# Mutating an antibody Fv against ribosomal protein bL21

A leucine on a loop of bL21, a protein of the bacterial large ribosomal subunit, lay ringed by light-chain side chains of the starting antibody Fv. Every structure and effect described here came from computational prediction, and none was measured.

Target sequence: MYAVIKTGGKQYRVQEGDTLRVEKLDGNVGDEITISEVLMIGGETPKVGLPFVESASVVARIVEHGRGRKVISFKKRPRGWKKIRGHRQPYTALKIEKIVG

Starting Fv: VH: DVQLQESGPSLVKPSQTLSLTCSVTGDSIEDGFWSWIRKFPGNRLEYMGFVYDPEITFYNPSLKSRISITRDTSKNQYYLDLNSVTTEDTATYYCANLQTAYWGQGTLVTVSA VL: DIVLTQSPATLSVTPGNSVSLSCRASQSVSSYLHWYQQKSHESPRLLIKYASKLESGIPSRFSGSGSGTDFTLSINSVETEDFGMYFCQQQQKSPFTFGGGTKLEIK

This is the structural model for those sequences.
């Protein structure tokens, strides 16, 4: 059994036991969270929401808050001047503990 | 504004493959459950299946060995292939996203010798 | 498969009167029952989602009720634009299924 969830404007396919990085969420490492924006529950007889499967949720635990690798963007100007901008993408790592469907 | 448009042949011979295209404008198909539904003479609707991505598809068991639904994100299109058609496959074919309730206008496909 | 049975098959009504359309499921679909309208030569149009939630842009004379196996679409004071076919649809269990439809026609 798997689910497609939405968090931070992005979609993720998840199974129980997965660890995934998502857009930064509030909370402390060790906190349990419930993701209610479940687009789909997969398996032999899938359920698809309109837009969300209302009876479904995904229980996860925050295992890390961090920043990804530095993202560098360049702007080229007519005179060849380059502007380097760096930023690190904040993320929250989640352990998927249970899919309630 | 999201629009779906079916295209393909209106007449297919028995035993051939029916191939239809759904063109989607106003939204990307990368993040959706893209379906085909058909309406038989007599107003009976049948859900045929969906594609989300190459690993997540669903096909109605009544069609399982004959149906394939695929997508091409670079063209923002998804496709229906229905193999080995018979006259019983004559219907109006709709592309739709049942998660957002957007439907195409439908295209009548007649299967006839 | 979950069978959705709609009744009546045809409903004749004078504009201004109110009507109720029935949809019964062969097993529980909880609240995962949606109502569509389809006029001649048009695509289906969502009216009600999750049994009772009115879709944005749909006139308030439409309403839905029910849960489990018995569902009703109500149209208060039918207008001439409301004539056409009405289908219920479930997404609780694949394959997703539609009712056989109710034709709403002018009396």

Numbering is sequential along each chain. Antibody residues are marked HC (heavy chain) or LC (light chain), and unmarked residues belong to the target.

That leucine, L50, belonged to a loop running from T45 to S55, met largely by the LC. The HC reached across to the neighboring strand residues Y2, V4, Q11, R13, L39 and M40. Each variant was built on the template, the best design up to that point, and compared with it.

## HC E55->D

HC E55->D, when placed in the template, left predicted binding about where it was. The CDR-H2 glutamate had formed a salt bridge with R13, which the shorter aspartate hardly reached. That bridge seemed dispensable on its own, and the template was retained.

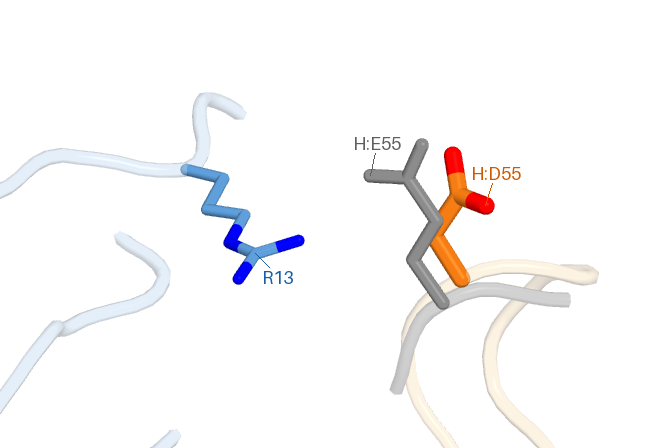
HC E55->D beside target R13, with the old side chain in gray, the new one in orange and target residues in blue. Throughout, dashed lines are the polar contacts of just the one model drawn; the discussion ignores those that don't recur across predictions.

## HC F33->W

HC F33->W yielded a binder predicted to grip the target far less firmly. The CDR-H1 phenylalanine had rested against hydrophobic V4, M40 and V48. Tryptophan kept those partners and added L39, while HC D53 gained a salt bridge with R13. These contacts did not explain the loss, though the larger ring may have fitted poorly. It was rejected.

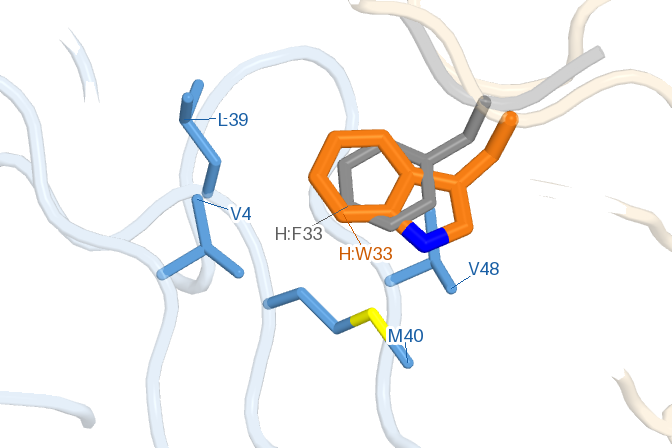
HC F33->W with target V4, L39, M40 and V48.

## HC F33->I

HC F33->I probably made no real difference to modelled affinity. Isoleucine held M40 and V48 but lost V4, and contacts elsewhere shifted in both directions. A smaller nonpolar side chain could apparently serve this patch without being aromatic. With nothing gained, phenylalanine stayed.

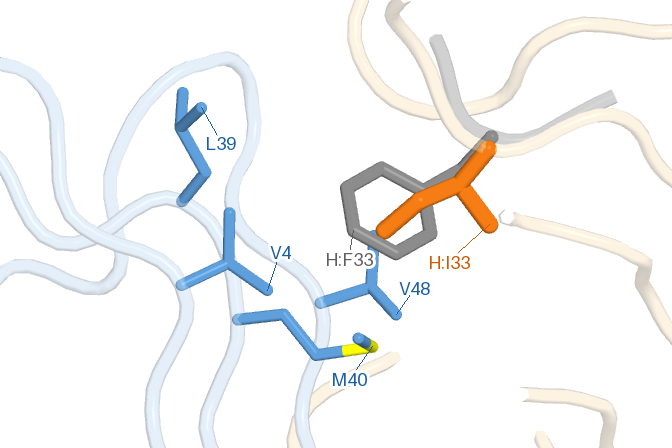
HC F33->I with target V4, L39, M40 and V48.

## LC Y50->R

The LC Y50->R variant showed reduced predicted binding. The CDR-L2 tyrosine had lain against L50 and E54 while hydrogen bonding to the backbone of L50 and F52. Arginine formed a salt bridge with E54, but gave up the F52 bond and the L50 packing, and LC K53 lost its own bridge to E54. One charge pair seemingly just replaced another, and the variant was dropped.

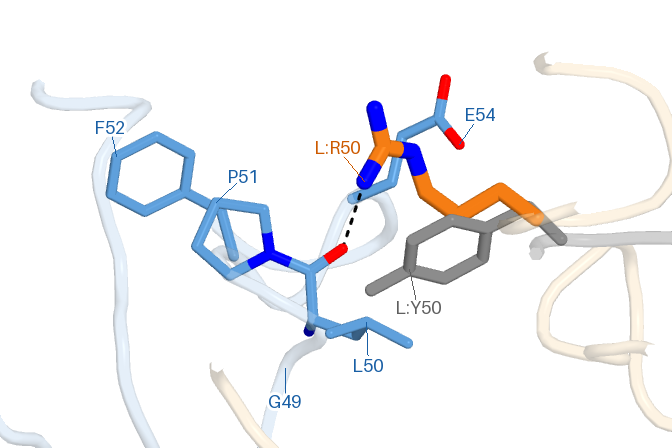
LC Y50->R with target G49, L50, P51, F52 and E54.

## LC Y50->E

LC Y50->E impaired computed binding. Glutamate lost the tyrosine's backbone hydrogen bonds and L50 packing, and put a negative charge near E54. Repulsion may have contributed, but since both charges fared worse, the missing tyrosine contacts were the likelier common cause. The template stood.

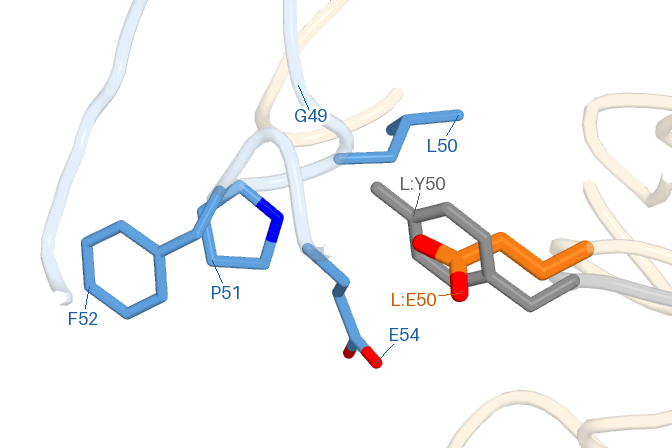
LC Y50->E with target G49, L50, P51, F52 and E54.

## HC I56->Q

Carrying HC I56->Q, the binder was expected to attach less firmly. The CDR-H2 isoleucine had leaned on Y2 and R13, whereas glutamine only grazed Y2. The HC Y52 bond to Q11, the HC E55 bridge to R13 and the HC Q99 bond to the L39 backbone also disappeared. Nonpolar packing here may have steadied the surrounding polar contacts, and isoleucine was kept.

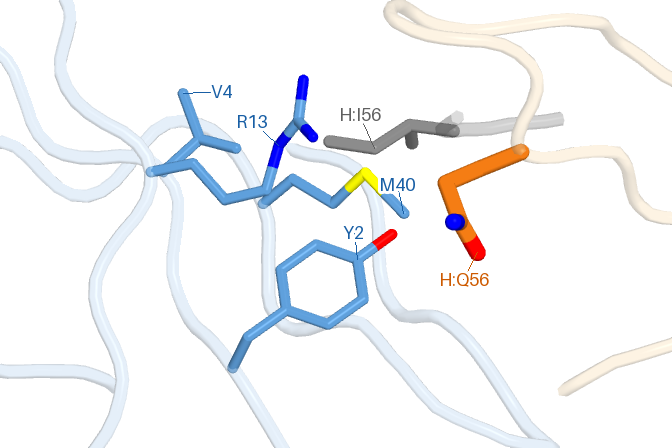
HC I56->Q with target Y2, V4, R13 and M40.

## LC F96->A

LC F96->A left predicted binding essentially unchanged. The CDR-L3 ring had touched V48, while alanine made no lasting contact, and HC F50 and LC Q91 also lost interactions. The contacts did not account for this tolerance, and the mutation was not adopted.

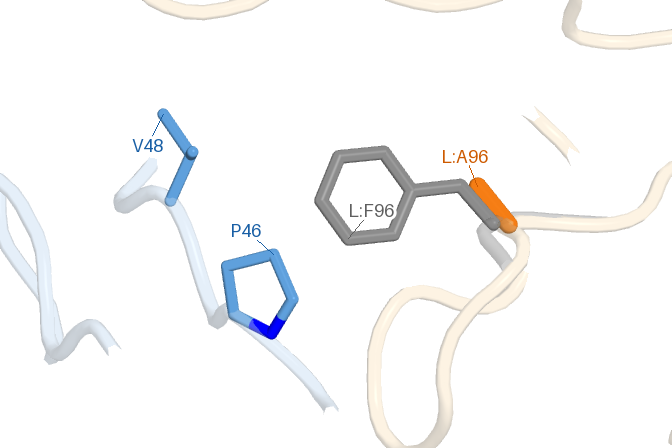
LC F96->A with target P46 and V48.

## LC S94->K

LC S94->K yielded a binder with a far weaker predicted grip. The CDR-L3 serine had nestled against T45 and P46, hydrogen bonding to the P46 backbone. The lysine variant could not be placed reliably, so its contacts were unknown. A long, charged side chain may simply not have fitted, and it was discarded.

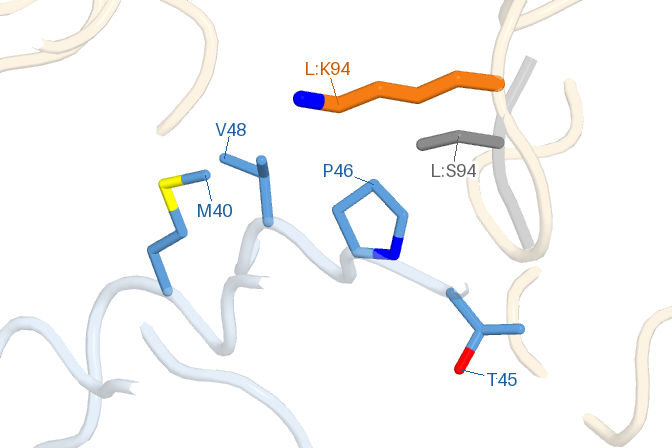
LC S94->K with target M40, T45, P46 and V48.

## HC F58->M

HC F58->M probably had little effect on modelled affinity. The CDR-H2 phenylalanine had covered P46, while methionine found no stable partner. HC F50 and LC S94 lost contacts around P46, and HC I56 picked up M40. The ring appeared nonessential, but the template was left as it was.

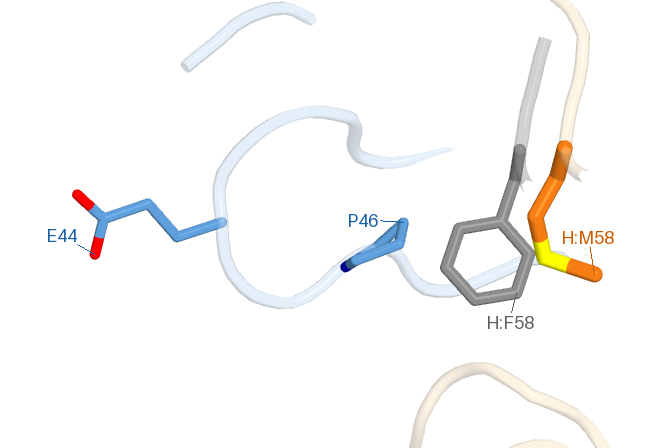
HC F58->M with target E44 and P46.

## HC D31->G

The HC D31->G variant showed improved predicted binding. In CDR-H1, glycine no longer packed against Q11 but preserved the backbone hydrogen bond, which needs no side chain. LC Q91 also gained a bond to the G49 backbone. Shedding a charge with no salt-bridge partner, or freeing the loop, may have helped. This variant became the template.

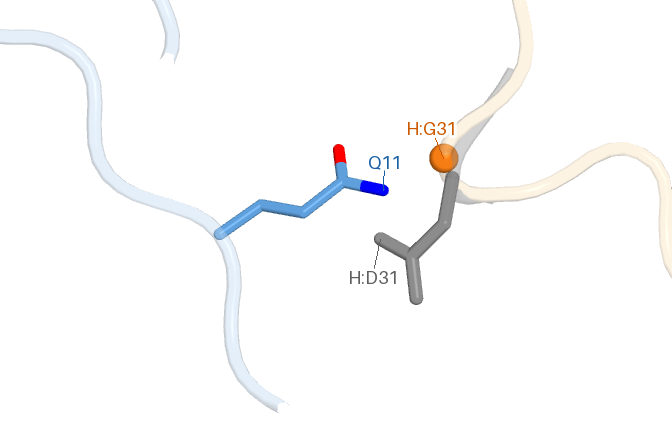
HC D31->G beside target Q11.

## LC S94->A

LC S94->A improved computed binding. Alanine stayed against T45 and P46 and bonded to P46 backbone to backbone, so no hydroxyl was needed. Nearby, LC K93 gained contact with T45, amid other gains and losses. Taken with the lysine result, this suggested a snug spot suited to a small nonpolar group. The mutation joined HC D31->G in the template.

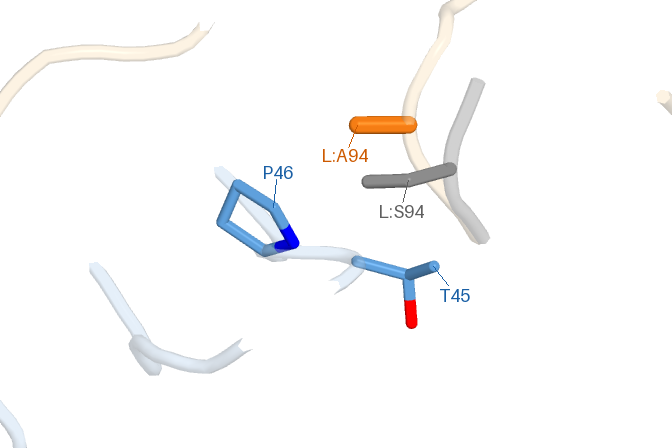
LC S94->A with target T45 and P46.

## HC F33->Y

Carrying HC F33->Y, the binder was expected to attach far less firmly. Tyrosine kept M40 but lost V4 and V48. Like tryptophan, it is larger than phenylalanine and carries a polar group, while the tolerated isoleucine is smaller and wholly nonpolar. The patch therefore seemed to resist extra bulk, polarity or both. The variant was set aside.

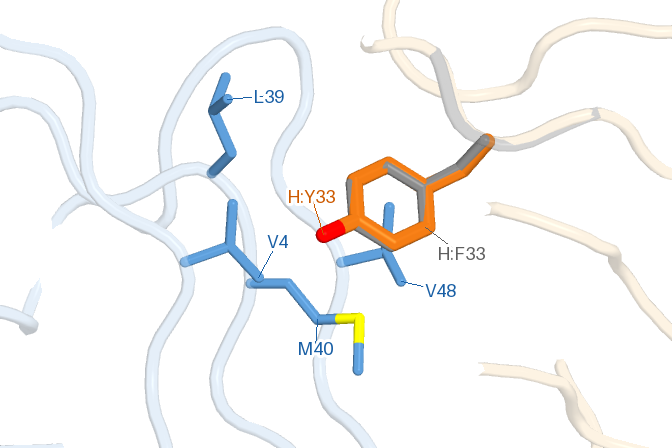
HC F33->Y with target V4, L39, M40 and V48.

## LC Y50->W

LC Y50->W shifted predicted binding unfavorably. Tryptophan preserved the L50 backbone bond and the packing against L50 and E54, and even reached V53. Like arginine and glutamate, however, it lacked the bond to the F52 backbone. That shared loss suggested that tyrosine's hydrogen-bonding geometry mattered, so tyrosine remained.

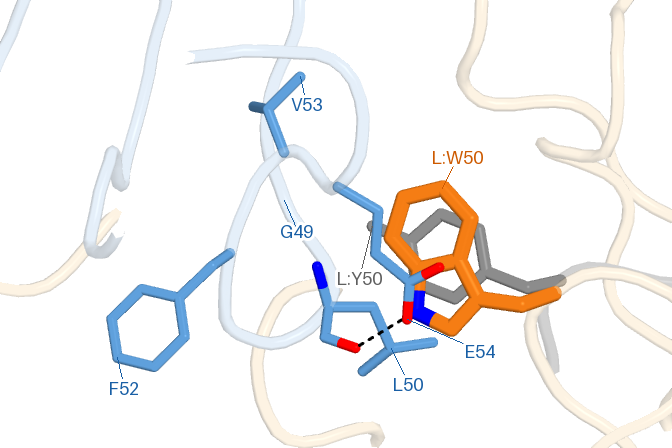
LC Y50->W with target G49, L50, F52, V53 and E54.

## HC F58->D/Q99->N/A101->G

HC F58->D/Q99->N/A101->G yielded a binder predicted to grip more firmly. HC D58 touched P46, as the phenylalanine had. In CDR-H3, HC Q99 had bonded to the backbone of L39 and P51 and packed against V48 and G49; the shorter asparagine gave up that packing and bonded to the backbone of G49 and P51. HC G101, like the alanine before it, only brushed L50.

Elsewhere, HC L98 and LC Q91 gained contacts with V48, and HC D53 bridged to R13. Smaller side chains may have let the target loop settle differently, but no single mutation could be credited. All three entered the template.

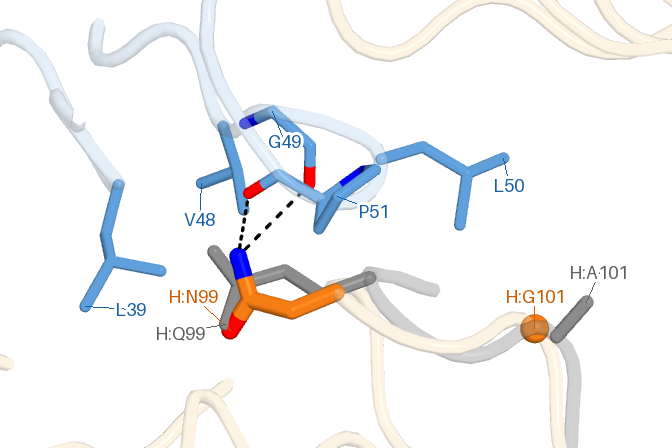
HC Q99->N/A101->G with target L39, V48, G49, L50 and P51.

## HC G101->W

HC G101->W probably caused a large loss of modelled affinity. Tryptophan pressed against L50, which glycine had scarcely met, but LC Q91 lost its bond to the G49 backbone. Since LC side chains already surrounded L50, the added bulk may have crowded the loop. Glycine was retained.

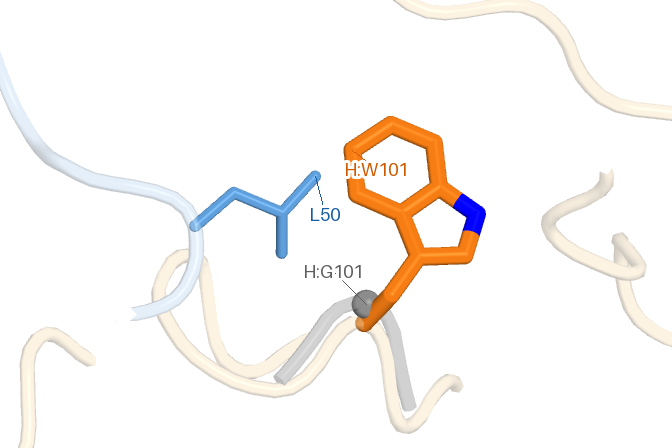
HC G101->W beside target L50.

## The final design

The best design combined HC D31->G/F58->D/Q99->N/A101->G with LC S94->A. It was predicted to bind far better than the starting Fv, with a confidently modelled interface.

Final Fv: VH: DVQLQESGPSLVKPSQTLSLTCSVTGDSIEGGFWSWIRKFPGNRLEYMGFVYDPEITDYNPSLKSRISITRDTSKNQYYLDLNSVTTEDTATYYCANLNTGYWGQGTLVTVSA VL: DIVLTQSPATLSVTPGNSVSLSCRASQSVSSYLHWYQQKSHESPRLLIKYASKLESGIPSRFSGSGSGTDFTLSINSVETEDFGMYFCQQQQKAPFTFGGGTKLEIK

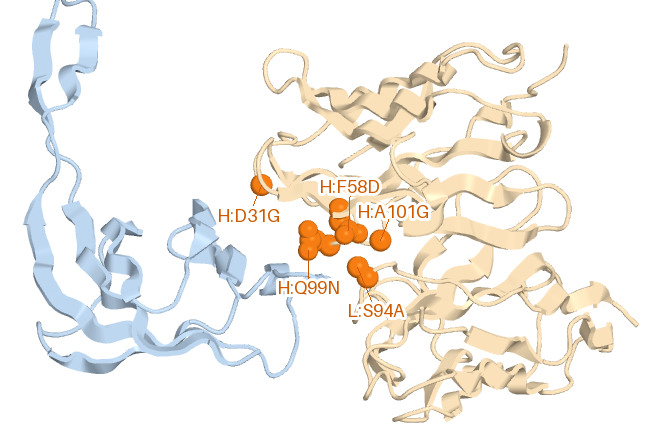
The whole final complex, with the target in pale blue, the binder in pale orange and side chains that differ from the start as orange spheres.

## What bL21 wanted from a binder

On the target loop, the predictions favored hydrogen bonds to the backbone and closely fitted packing. Tyrosine was preferred at LC 50, where it bonded to L50 and F52, and alanine at LC 94, against T45 and P46. LC Q91 and HC N99 supplied further backbone bonds, although the asparagine was tested only in combination.

On the strands, the predictions favored a moderately sized nonpolar residue at HC 33, phenylalanine or isoleucine, facing M40 and the adjacent loop residue V48. They also preferred isoleucine at HC 56 against Y2 and R13, and glycine at HC 31, whose backbone sufficed to bond with Q11. HC 55, HC 58 and LC 96 tolerated the substitutions tried.

The changes to avoid, by these predictions, were larger, more polar rings at HC 33, glutamine at HC 56, charge or tryptophan at LC 50, lysine at LC 94 and bulk at HC 101. Every retained mutation made a side chain smaller, and no tryptophan improved predicted binding, even when it touched more of the target.